Side-chain recognition between a minibinder and an aldo/keto reductase

The target was an oxidoreductase of the aldo/keto reductase family from Bacillota, and the chain used may represent a single domain of the protein.

Target sequence: MYDKFINTTIIERRLIMENKFGFGCMRLPMKNDEVDYDEFNQMIDLYMQEGFNYFDTAHGYLGGKSETALRDCLVSRYPRESYVLTNKLTKSFFNSKEDILPLFNEQLQKTGVSYFDYYLMHAQDRENYKHFQKCQAYQAAQELKATGKVKHIGISFHDTANILEMILSEHPEIEIVQIQFNYADFNNPSVESKKVYEVCRKFNKPILVMEPI

The binder was a helical miniprotein of 74 residues.

Starting binder sequence: MTMIEMFNEIRENLEEQGMLQKVLALSEEDMEQVARDQHAWLNKKFGEDFPYEEVAYTTRRVLVVMKLEQKFGR

A model of the two together, with the target as the first chain:
């Protein structure tokens, strides 16, 4: 009994750390330049019925239609506690620290939730990181977390392992690292994507892989 | 082996077996059998004893992606 309980907890923690399967909302079914709500509803229902519940969006996805579609198709139809919702802080929508709170409040409004489970510093690479640092974006994210409106802070990451190691060393508040799931990129013999994965393991950071949907 | 590498191995194997054409018709029992079969296949291919729960979870991820692709053209 005791040994089985301990082993189950260890295996569940590894799955949480290495194997979050996210429903990416960058490319939703479209009809006449609008999100096809009937098809999107069916996709959400299948995904939820199969035991998954992690959804990912960003403010700029589909010109803002991704956040609104999640409000109308997920948030309005499912209990808040039954799903995990990730949003992102995107470079193009802020130029100072003072821009971040209004942007964040707009994202809450458009999705129709009172909090995000994850809020990611979007598309971090060596150049975007400079902008986030200049605007104190990581500090702003910590302030949002302190209010309870963000449960966990993370990044989506698009650079080399050395850059990731620098960012994770400078920002221990990062709780999850999202990488883009792409068979060609991950299976590339260059091994750089594997080195990025290894840095996440070294820093004990869960990895979110966005599945092609 | 990472969970990402495991996903890729299982997806490639199931695609080669023609699973995309079958996936929407699988019962829950069928999906559990697919997981057992992938576990045995993966162990044999790599000469390792992979944790069954990790392989079964990963197999379910692959099957759900295939269901979405087949049903919605994704």
């Amino acid at each position: 009994m005791y040994d089985k309980f301990i082993n189950t907890t260890i295996i569940e923690r590894r799955l949480i750390m290495e194997n979050k399967f996210g429903f990416g909302c960058m490319r939703l079914p479209m009809k006449n330049d609008e999100v096809d709500y009937d098809e999107f509803n069916q996709m959400i229902d299948l995904y939820m019925q199969e035991g998954f519940n992690y959804f990912d969006t960003a403010h700029g996805y589909l010109g803002g239609k991704s956040e609104t579609a999640l409000r109308d198709c997920l948030v309005s139809r499912y209990p808040r506690e039954s799903y995990v919702l990730t949003n992102k802080l995107t470079k193009s929508f802020f130029n100072s620290k003072e821009d971040i709170l209004p942007l964040f409040n707009e994202q809450l409004q458009k999705t129709g939730v009172s909090y995000f489970d994850y809020y990611l510093m979007h598309a971090q690479d060596r150049e975007n990181y400079k902008h986030f640092q200049k605007c104190q974006a990581y500090q702003a994210a910590q302030e949002l977390k302190a209010t309870g409106k963000v449960k966990h802070i993370g990044i989506s990451f698009h650079d080399t392992a050395n850059i990731l190691e620098m960012i994770l060393s400078e920002h221990p508040e990062i709780e999850i690292v999202q990488i883009q799931f792409n068979y060609a990129d991950f299976n590339n013999p260059s091994v750089e994507s594997k080195k990025v994965y290894e840095v996440c393991r070294k820093f004990n950071k869960p990895i979110l892989v966005m599945e092609p949907i | 082996m990472t969970m990402i590498e495991m996903f890729n191995e299982i997806r490639e194997n199931l695609e080669e077996q023609g699973m995309l054409q079958k996936v929407l018709a699988l019962s829950e029992e069928d999906m559990e059998q697919v997981a057992r079969d992938q576990h045995a296949w993966l162990n044999k291919k790599f000469g390792e004893d992979f944790p069954y729960e990790e392989v079964a979870y990963t197999t379910r991820r692959v099957l759900v992606v295939m269901k979405l692709e087949q049903k919605f053209g994704r």

The site on the target combined hydrophobic side chains, including F21, M43, L46, F52, F181 and V209, with charged ones such as R14, E50, K194 and E211. At the outset, binder helix 1 lay against target F181 and Y197, while binder helix 4 ran past target F21, F52 and M43. All structures and binding effects described here came from computational prediction, not from laboratory measurement. Each mutant was compared with the parent, meaning the best design up to that point.

The mutant M3L+F72K was predicted to weaken binding. In binder helix 1, M3 had rested against target E18 and N19, whereas leucine touched R14. In helix 4, F72 had lain against target E39, Q42 and M43. Lysine gave up that packing for a hydrogen bond to the backbone of target I213 and brought its positive charge near target R27. Repulsion may have contributed, but the two mutations could not be judged separately.

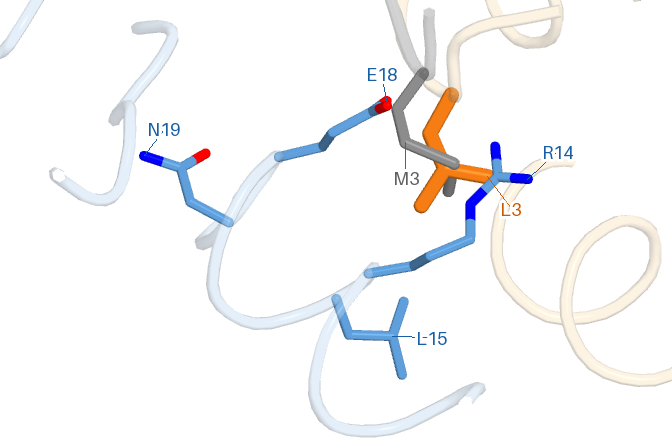
M3L beside target R14, L15, E18 and N19, with the old side chain gray, the new one orange and target residues blue. Throughout, dashed lines are the polar contacts of just the one model drawn; the text counts only contacts that most of the models share.

For L68D, the predicted effect was negative. Binder L68, in helix 4, had packed against target M43 and L46, but aspartate only grazed L46, and the binder shifted. A short, charged side chain was probably a poor partner for these nonpolar residues, which could not replace the water that a carboxylate loses on burial.

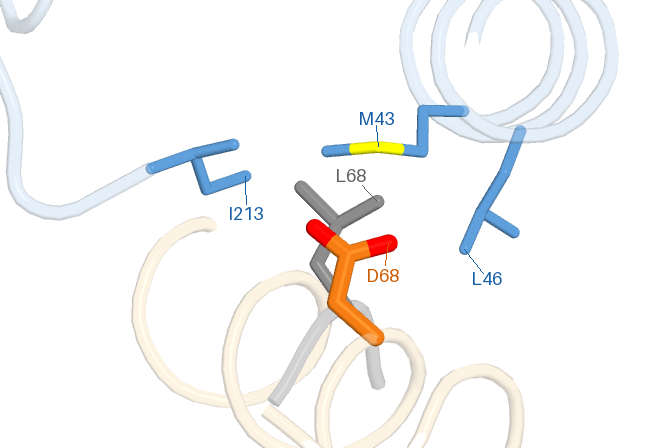
L68D with target M43, L46 and I213.

With F72W, predicted binding was essentially unchanged. Tryptophan preserved the phenylalanine's contacts with target E39, Q42 and M43 and also reached L46. The pose shifted, bringing binder M3 onto target K20, F21 and V209, while binder Y57 lost its hydrogen bond to the backbone of target N19. The larger ring appeared to fit without offering a net advantage, and phenylalanine was retained.

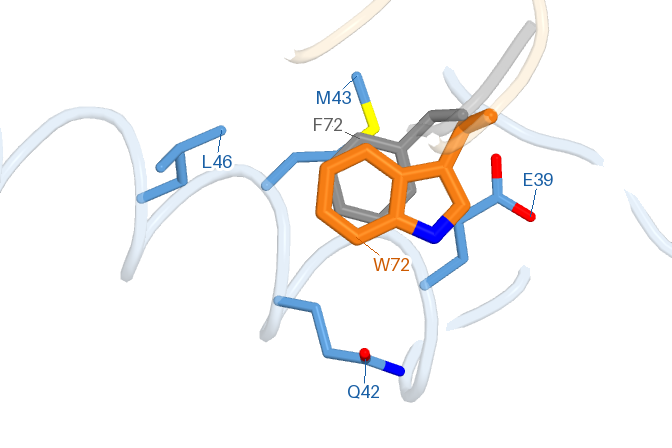
F72W with target E39, Q42, M43 and L46.

I4D ranked far worse than the parent. Binder I4, in helix 1, had nestled among target F181, F186, Y197 and V209. Aspartate lost all of this packing and, in a shifted pose, lay near the likewise negative target E211. The salt bridge from binder E5 to target K194 also disappeared. The large penalty suggested that this hydrophobic patch anchored helix 1.

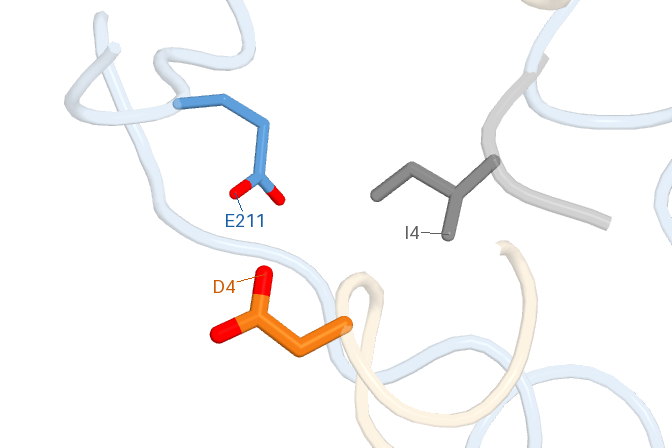
I4D near target E211, with the old binder superimposed on the new pose.

In the mutant M3R+Y57Q, the modelled interface deteriorated sharply. Arginine at binder position 3 kept the contact with target N19 but not that with E18. In helix 4, Y57 had packed against target N19 and F52 and hydrogen-bonded to the N19 backbone, whereas glutamine found no lasting partner, and the binder moved. Loss of the aromatic ring was a plausible cause, although the arginine might have shared the blame.

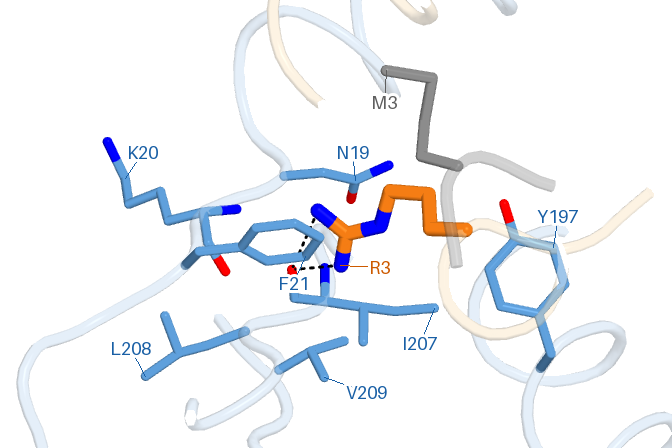
M3R among target N19, K20, F21, Y197 and V209.

V64W was predicted to weaken binding greatly. Binder V64, in helix 4, had fitted against target F21, E50 and F52. Tryptophan lay against Y47 and E50, leaving both phenylalanines as the pose changed. Its fused rings were probably too bulky for the space that valine had occupied.

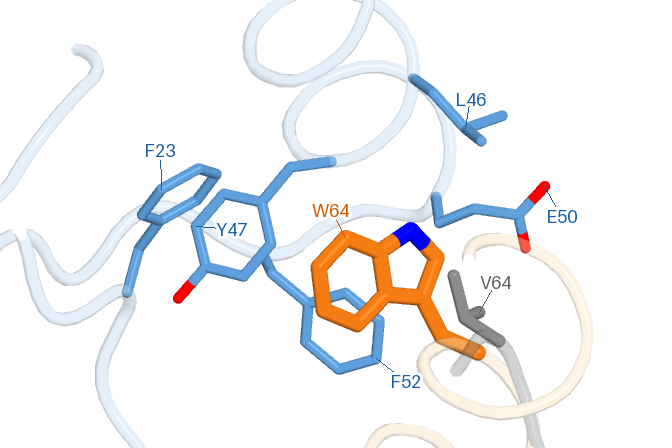
V64W with target L46, Y47, E50 and F52, with the old binder superimposed on the new pose.

With E54D, predicted binding was improved. The shorter acid in binder helix 4 kept the salt bridge to target R14 but no longer touched L15. The pose shifted, and binder M3 left target E18 for K20, F21 and V209. This offered methionine a more hydrophobic setting, but the same move had occurred in L68D and F72W without benefit, so the contacts did not fully explain the gain. E54D became the parent.

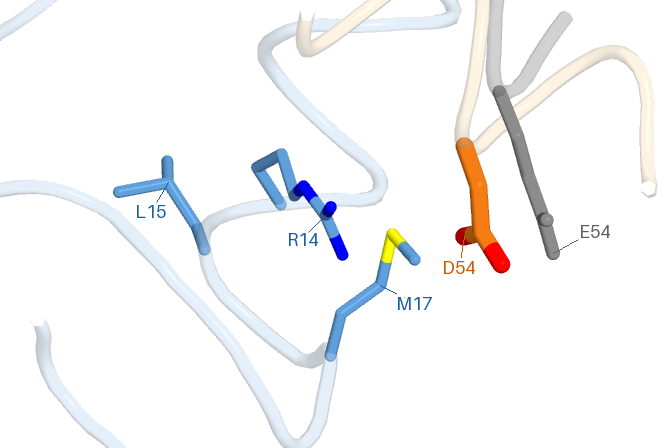
E54D with target R14, L15 and M17.

R74E had a negative predicted effect. Arginine, the last residue of the binder, had leaned on target M43, while glutamate made no persistent contact. Binder Y57 and R61 also lost their packing against target R14 and Y47, respectively. Glutamate has less nonpolar length to lay against a methionine, and its charge may have been ill suited to a region that included target E39.

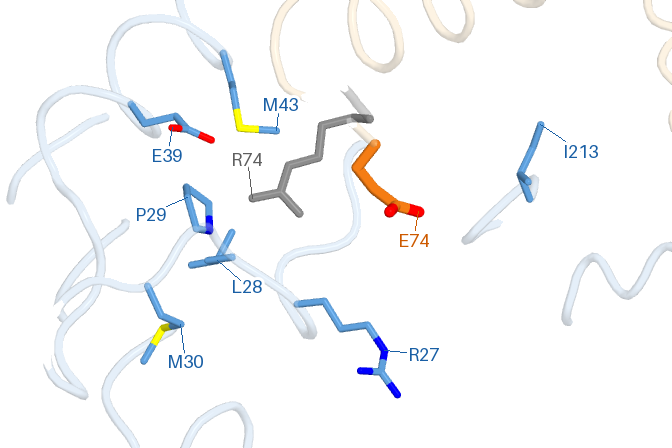
R74E with target R27, P29, E39, M43 and I213.

R60K ranked worse than the parent. Like the arginine it replaced in binder helix 4, lysine formed a salt bridge with target E50, hydrogen-bonded to its backbone and packed against F52. Binder Y57 lost contact with target R14, but so little changed that the result had no clear explanation. Arginine's flat guanidinium group may simply have suited an acid beside an aromatic ring better.

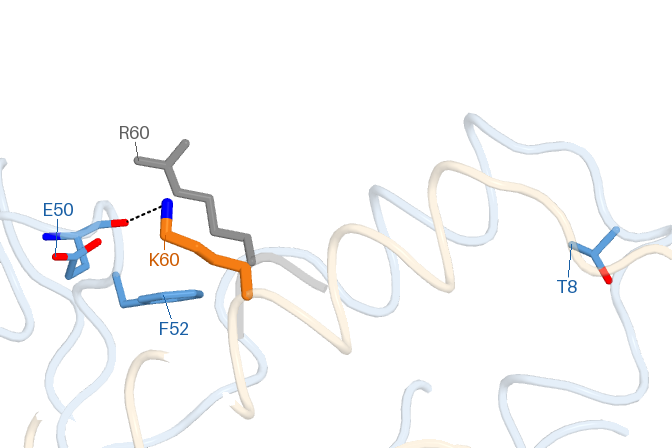
R60K with target E50 and F52.

For T58S, predicted binding was reduced. Threonine in binder helix 4 had only brushed target F21, and serine had no stable contact. The pose shifted so that binder V64 and V65 met target F21, while binder M3 lost N19, K20 and F21. The missing methyl group may have mattered more for positioning the helices than for direct contact.

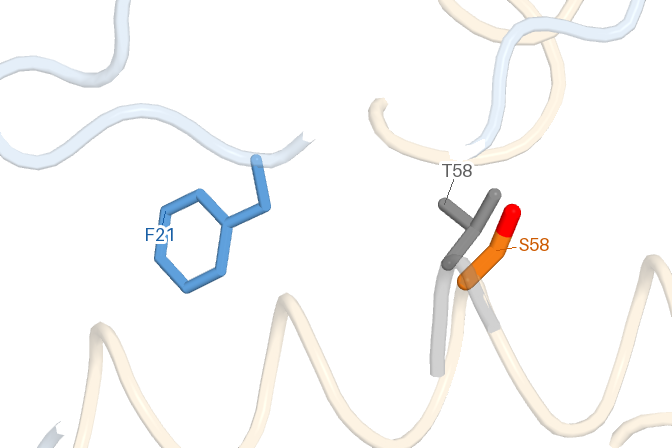
T58S beside target F21.

The modelled interface improved in D54E+L68I. The restored glutamate at binder position 54 made no steady contact, so the salt bridge to target R14 was lost. At position 68, leucine had touched target M43, L46 and I213, whereas isoleucine packed only against I213. Binder V65 gained target E211, and binder R60 lost target F52 and its hydrogen bond to the E50 backbone. These contacts did not account for the gain. However, the mutant differed from the starting design by L68I alone, so its advantage over that design belonged to isoleucine. It became the new parent.

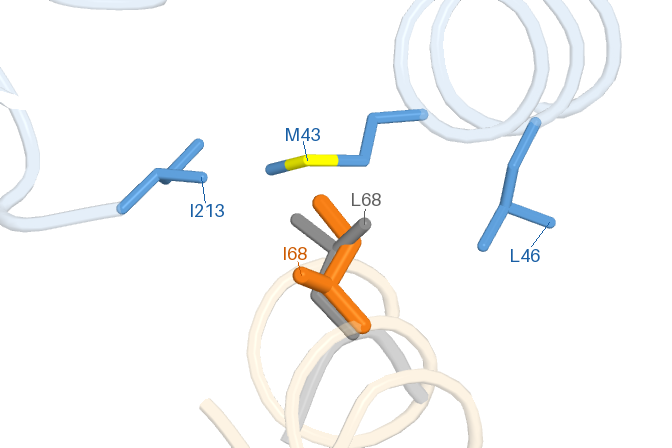
L68I with target M43, L46 and I213.

V64H left predicted binding about the same. Valine in this parent touched target E50 and F52, and histidine exchanged E50 for L46 and Y47 while keeping F52. A single small ring seemed to be accommodated where tryptophan, in an earlier parent, had not been. With no clear gain, valine stayed.

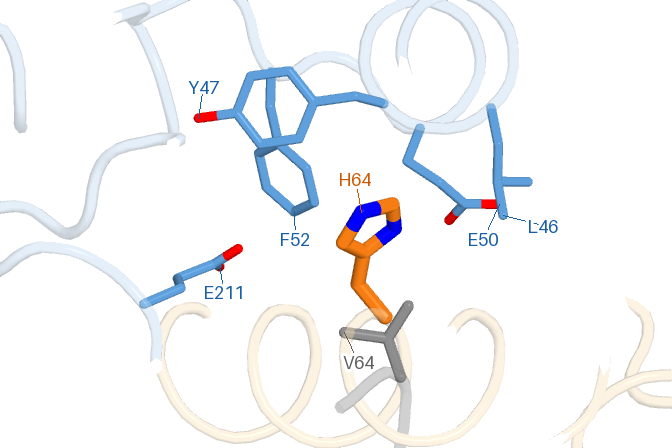
V64H with target L46, Y47, E50 and F52.

N8Y+R74E was predicted to weaken binding. Tyrosine in binder helix 1 kept the asparagine's contact with target F181 and added F186. In this parent, binder R74 had hydrogen-bonded to the backbone of target R27 and I213 and packed against P29 and M43, and glutamate did none of these things. Because R74E had already been unfavorable alone, it was the likelier cause, and the value of the tyrosine remained unknown.

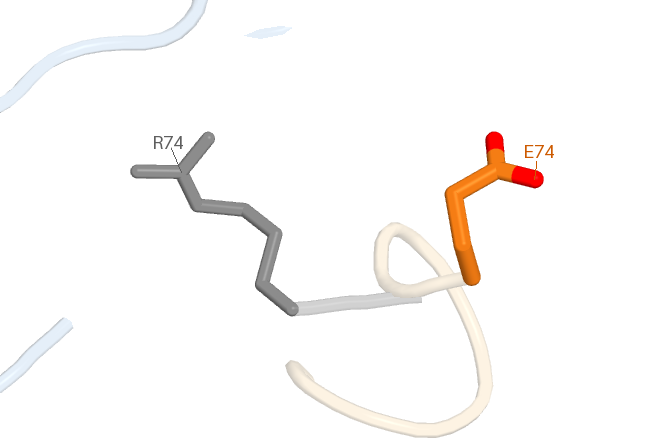
R74E, with the old binder superimposed on the new pose and no target residue near enough to be drawn.

The predicted effect of I4Y was negative. Isoleucine had packed against target F181 and V209. Tyrosine kept F181 and formed a hydrogen bond to target S193, but lost V209. The new polar bond apparently did not compensate for the fit of a compact aliphatic side chain, consistent with the earlier result for aspartate.

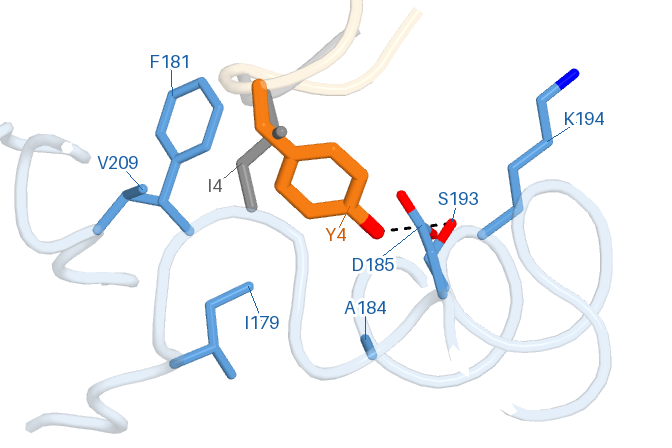
I4Y with target F181, S193, K194 and V209.

M31F ranked below the parent. Methionine in binder helix 3 had made only glancing contact with target E50, and phenylalanine had no consistent partner on the target. Binder R60 regained its packing against target F52. The contacts gave little explanation, although a rigid ring might have disturbed the packing of the binder's own helices.

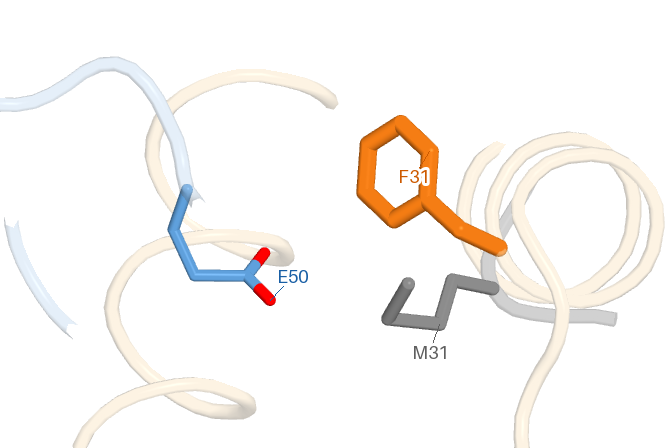
M31F near target E50.

With Y57R+R74F, predicted binding was greatly reduced. Binder Y57 had by then been lying against target K20, F21 and F52, with a hydrogen bond to the F21 backbone, and binder R74 had been donating hydrogen bonds that phenylalanine could not supply. The mutant could not be placed reliably on the target, so no new contacts could be assigned. Both mutants lacking Y57 had fared very poorly, but each carried a second mutation.

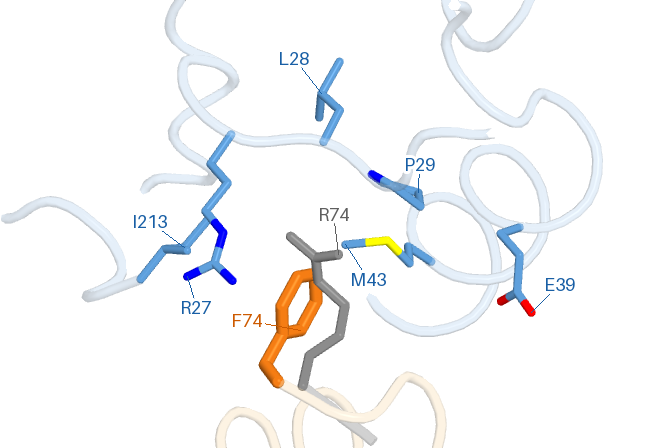
R74F with target R27, P29, E39, M43 and I213.

In T2F+F7I, the modelled interface deteriorated. Phenylalanine at binder position 2, just before helix 1, kept the threonine's contacts with target K194 and Y197 and added R201. Binder F7 had packed against target F21 and F181, whereas isoleucine scarcely reached E211. Binder M3 also lost target K20, F21 and Y197. The loss of aromatic packing offered a reasonable explanation, though neither mutation was tested alone.

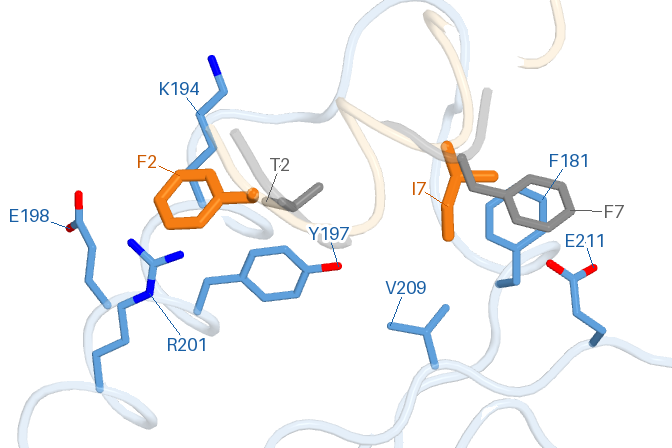
T2F and F7I with target F181, K194, Y197, R201 and E211.

R61Y was predicted to strengthen binding. Arginine in binder helix 4 had packed against target F21, Y47 and F52, with a hydrogen bond to Y47 and a salt bridge to E211. Tyrosine gave up Y47 and the salt bridge, kept both phenylalanines, packed against E211 and hydrogen-bonded to the backbone of target G22. Binder Y57 gained target L15, and binder T58 settled against target F21. An aromatic ring with a polar tip evidently suited this setting, even though binder E28 now lay near the like charge of target E50. The mutation was kept.

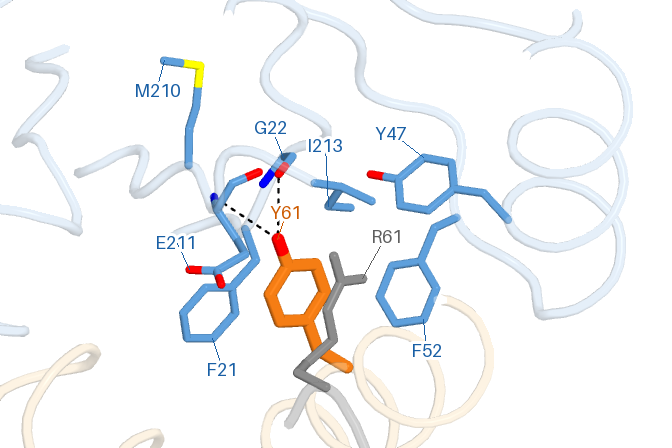
R61Y with target F21, G22, Y47, F52 and E211.

This mutant was the best design overall. With position 54 back at glutamate, it differed from the starting binder only by R61Y+L68I, yet it ranked far better and its interface was predicted with confidence.

Final binder sequence: MTMIEMFNEIRENLEEQGMLQKVLALSEEDMEQVARDQHAWLNKKFGEDFPYEEVAYTTRYVLVVMKIEQKFGR

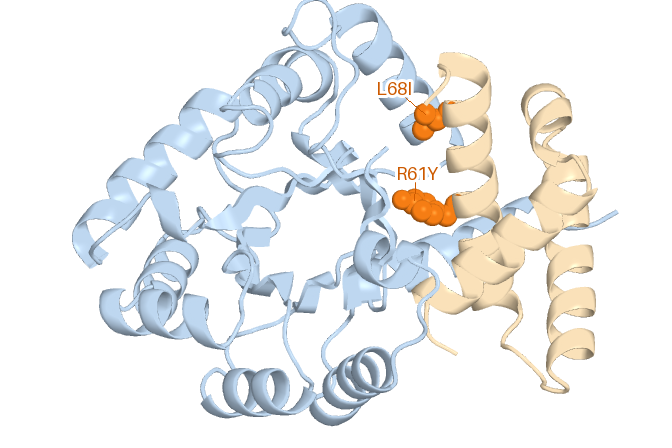
The final complex, with the target pale blue, the binder pale orange and the side chains that differ from the start as orange spheres.

The predictions favored a binder that covered the target's aromatic residues and hydrogen-bonded to the neighboring backbone. In helix 4, Y61 and probably Y57 served this purpose at target F21 and F52, with T58 preferred over serine beside them. In helix 1, the compact aliphatic I4 suited target F181 and V209, supported by M3 and the ring of F7. Further along helix 4, the preferred residues were valine or histidine at position 64, isoleucine at 68 and an aromatic side chain at 72.

Around this core, binder R60 and K67 paired with target E50, binder E5 with target K194, and binder R11 with target E211. Arginine was favored over lysine at position 60, and over glutamate at 74 despite having no steady contact there in the final model. The predictions argued against acids at binder positions 4, 68 and 74, and against bulky rings at 4, 31 and 64. An added contact or hydrogen bond was no guarantee of improvement, especially when it came at the expense of hydrophobic packing.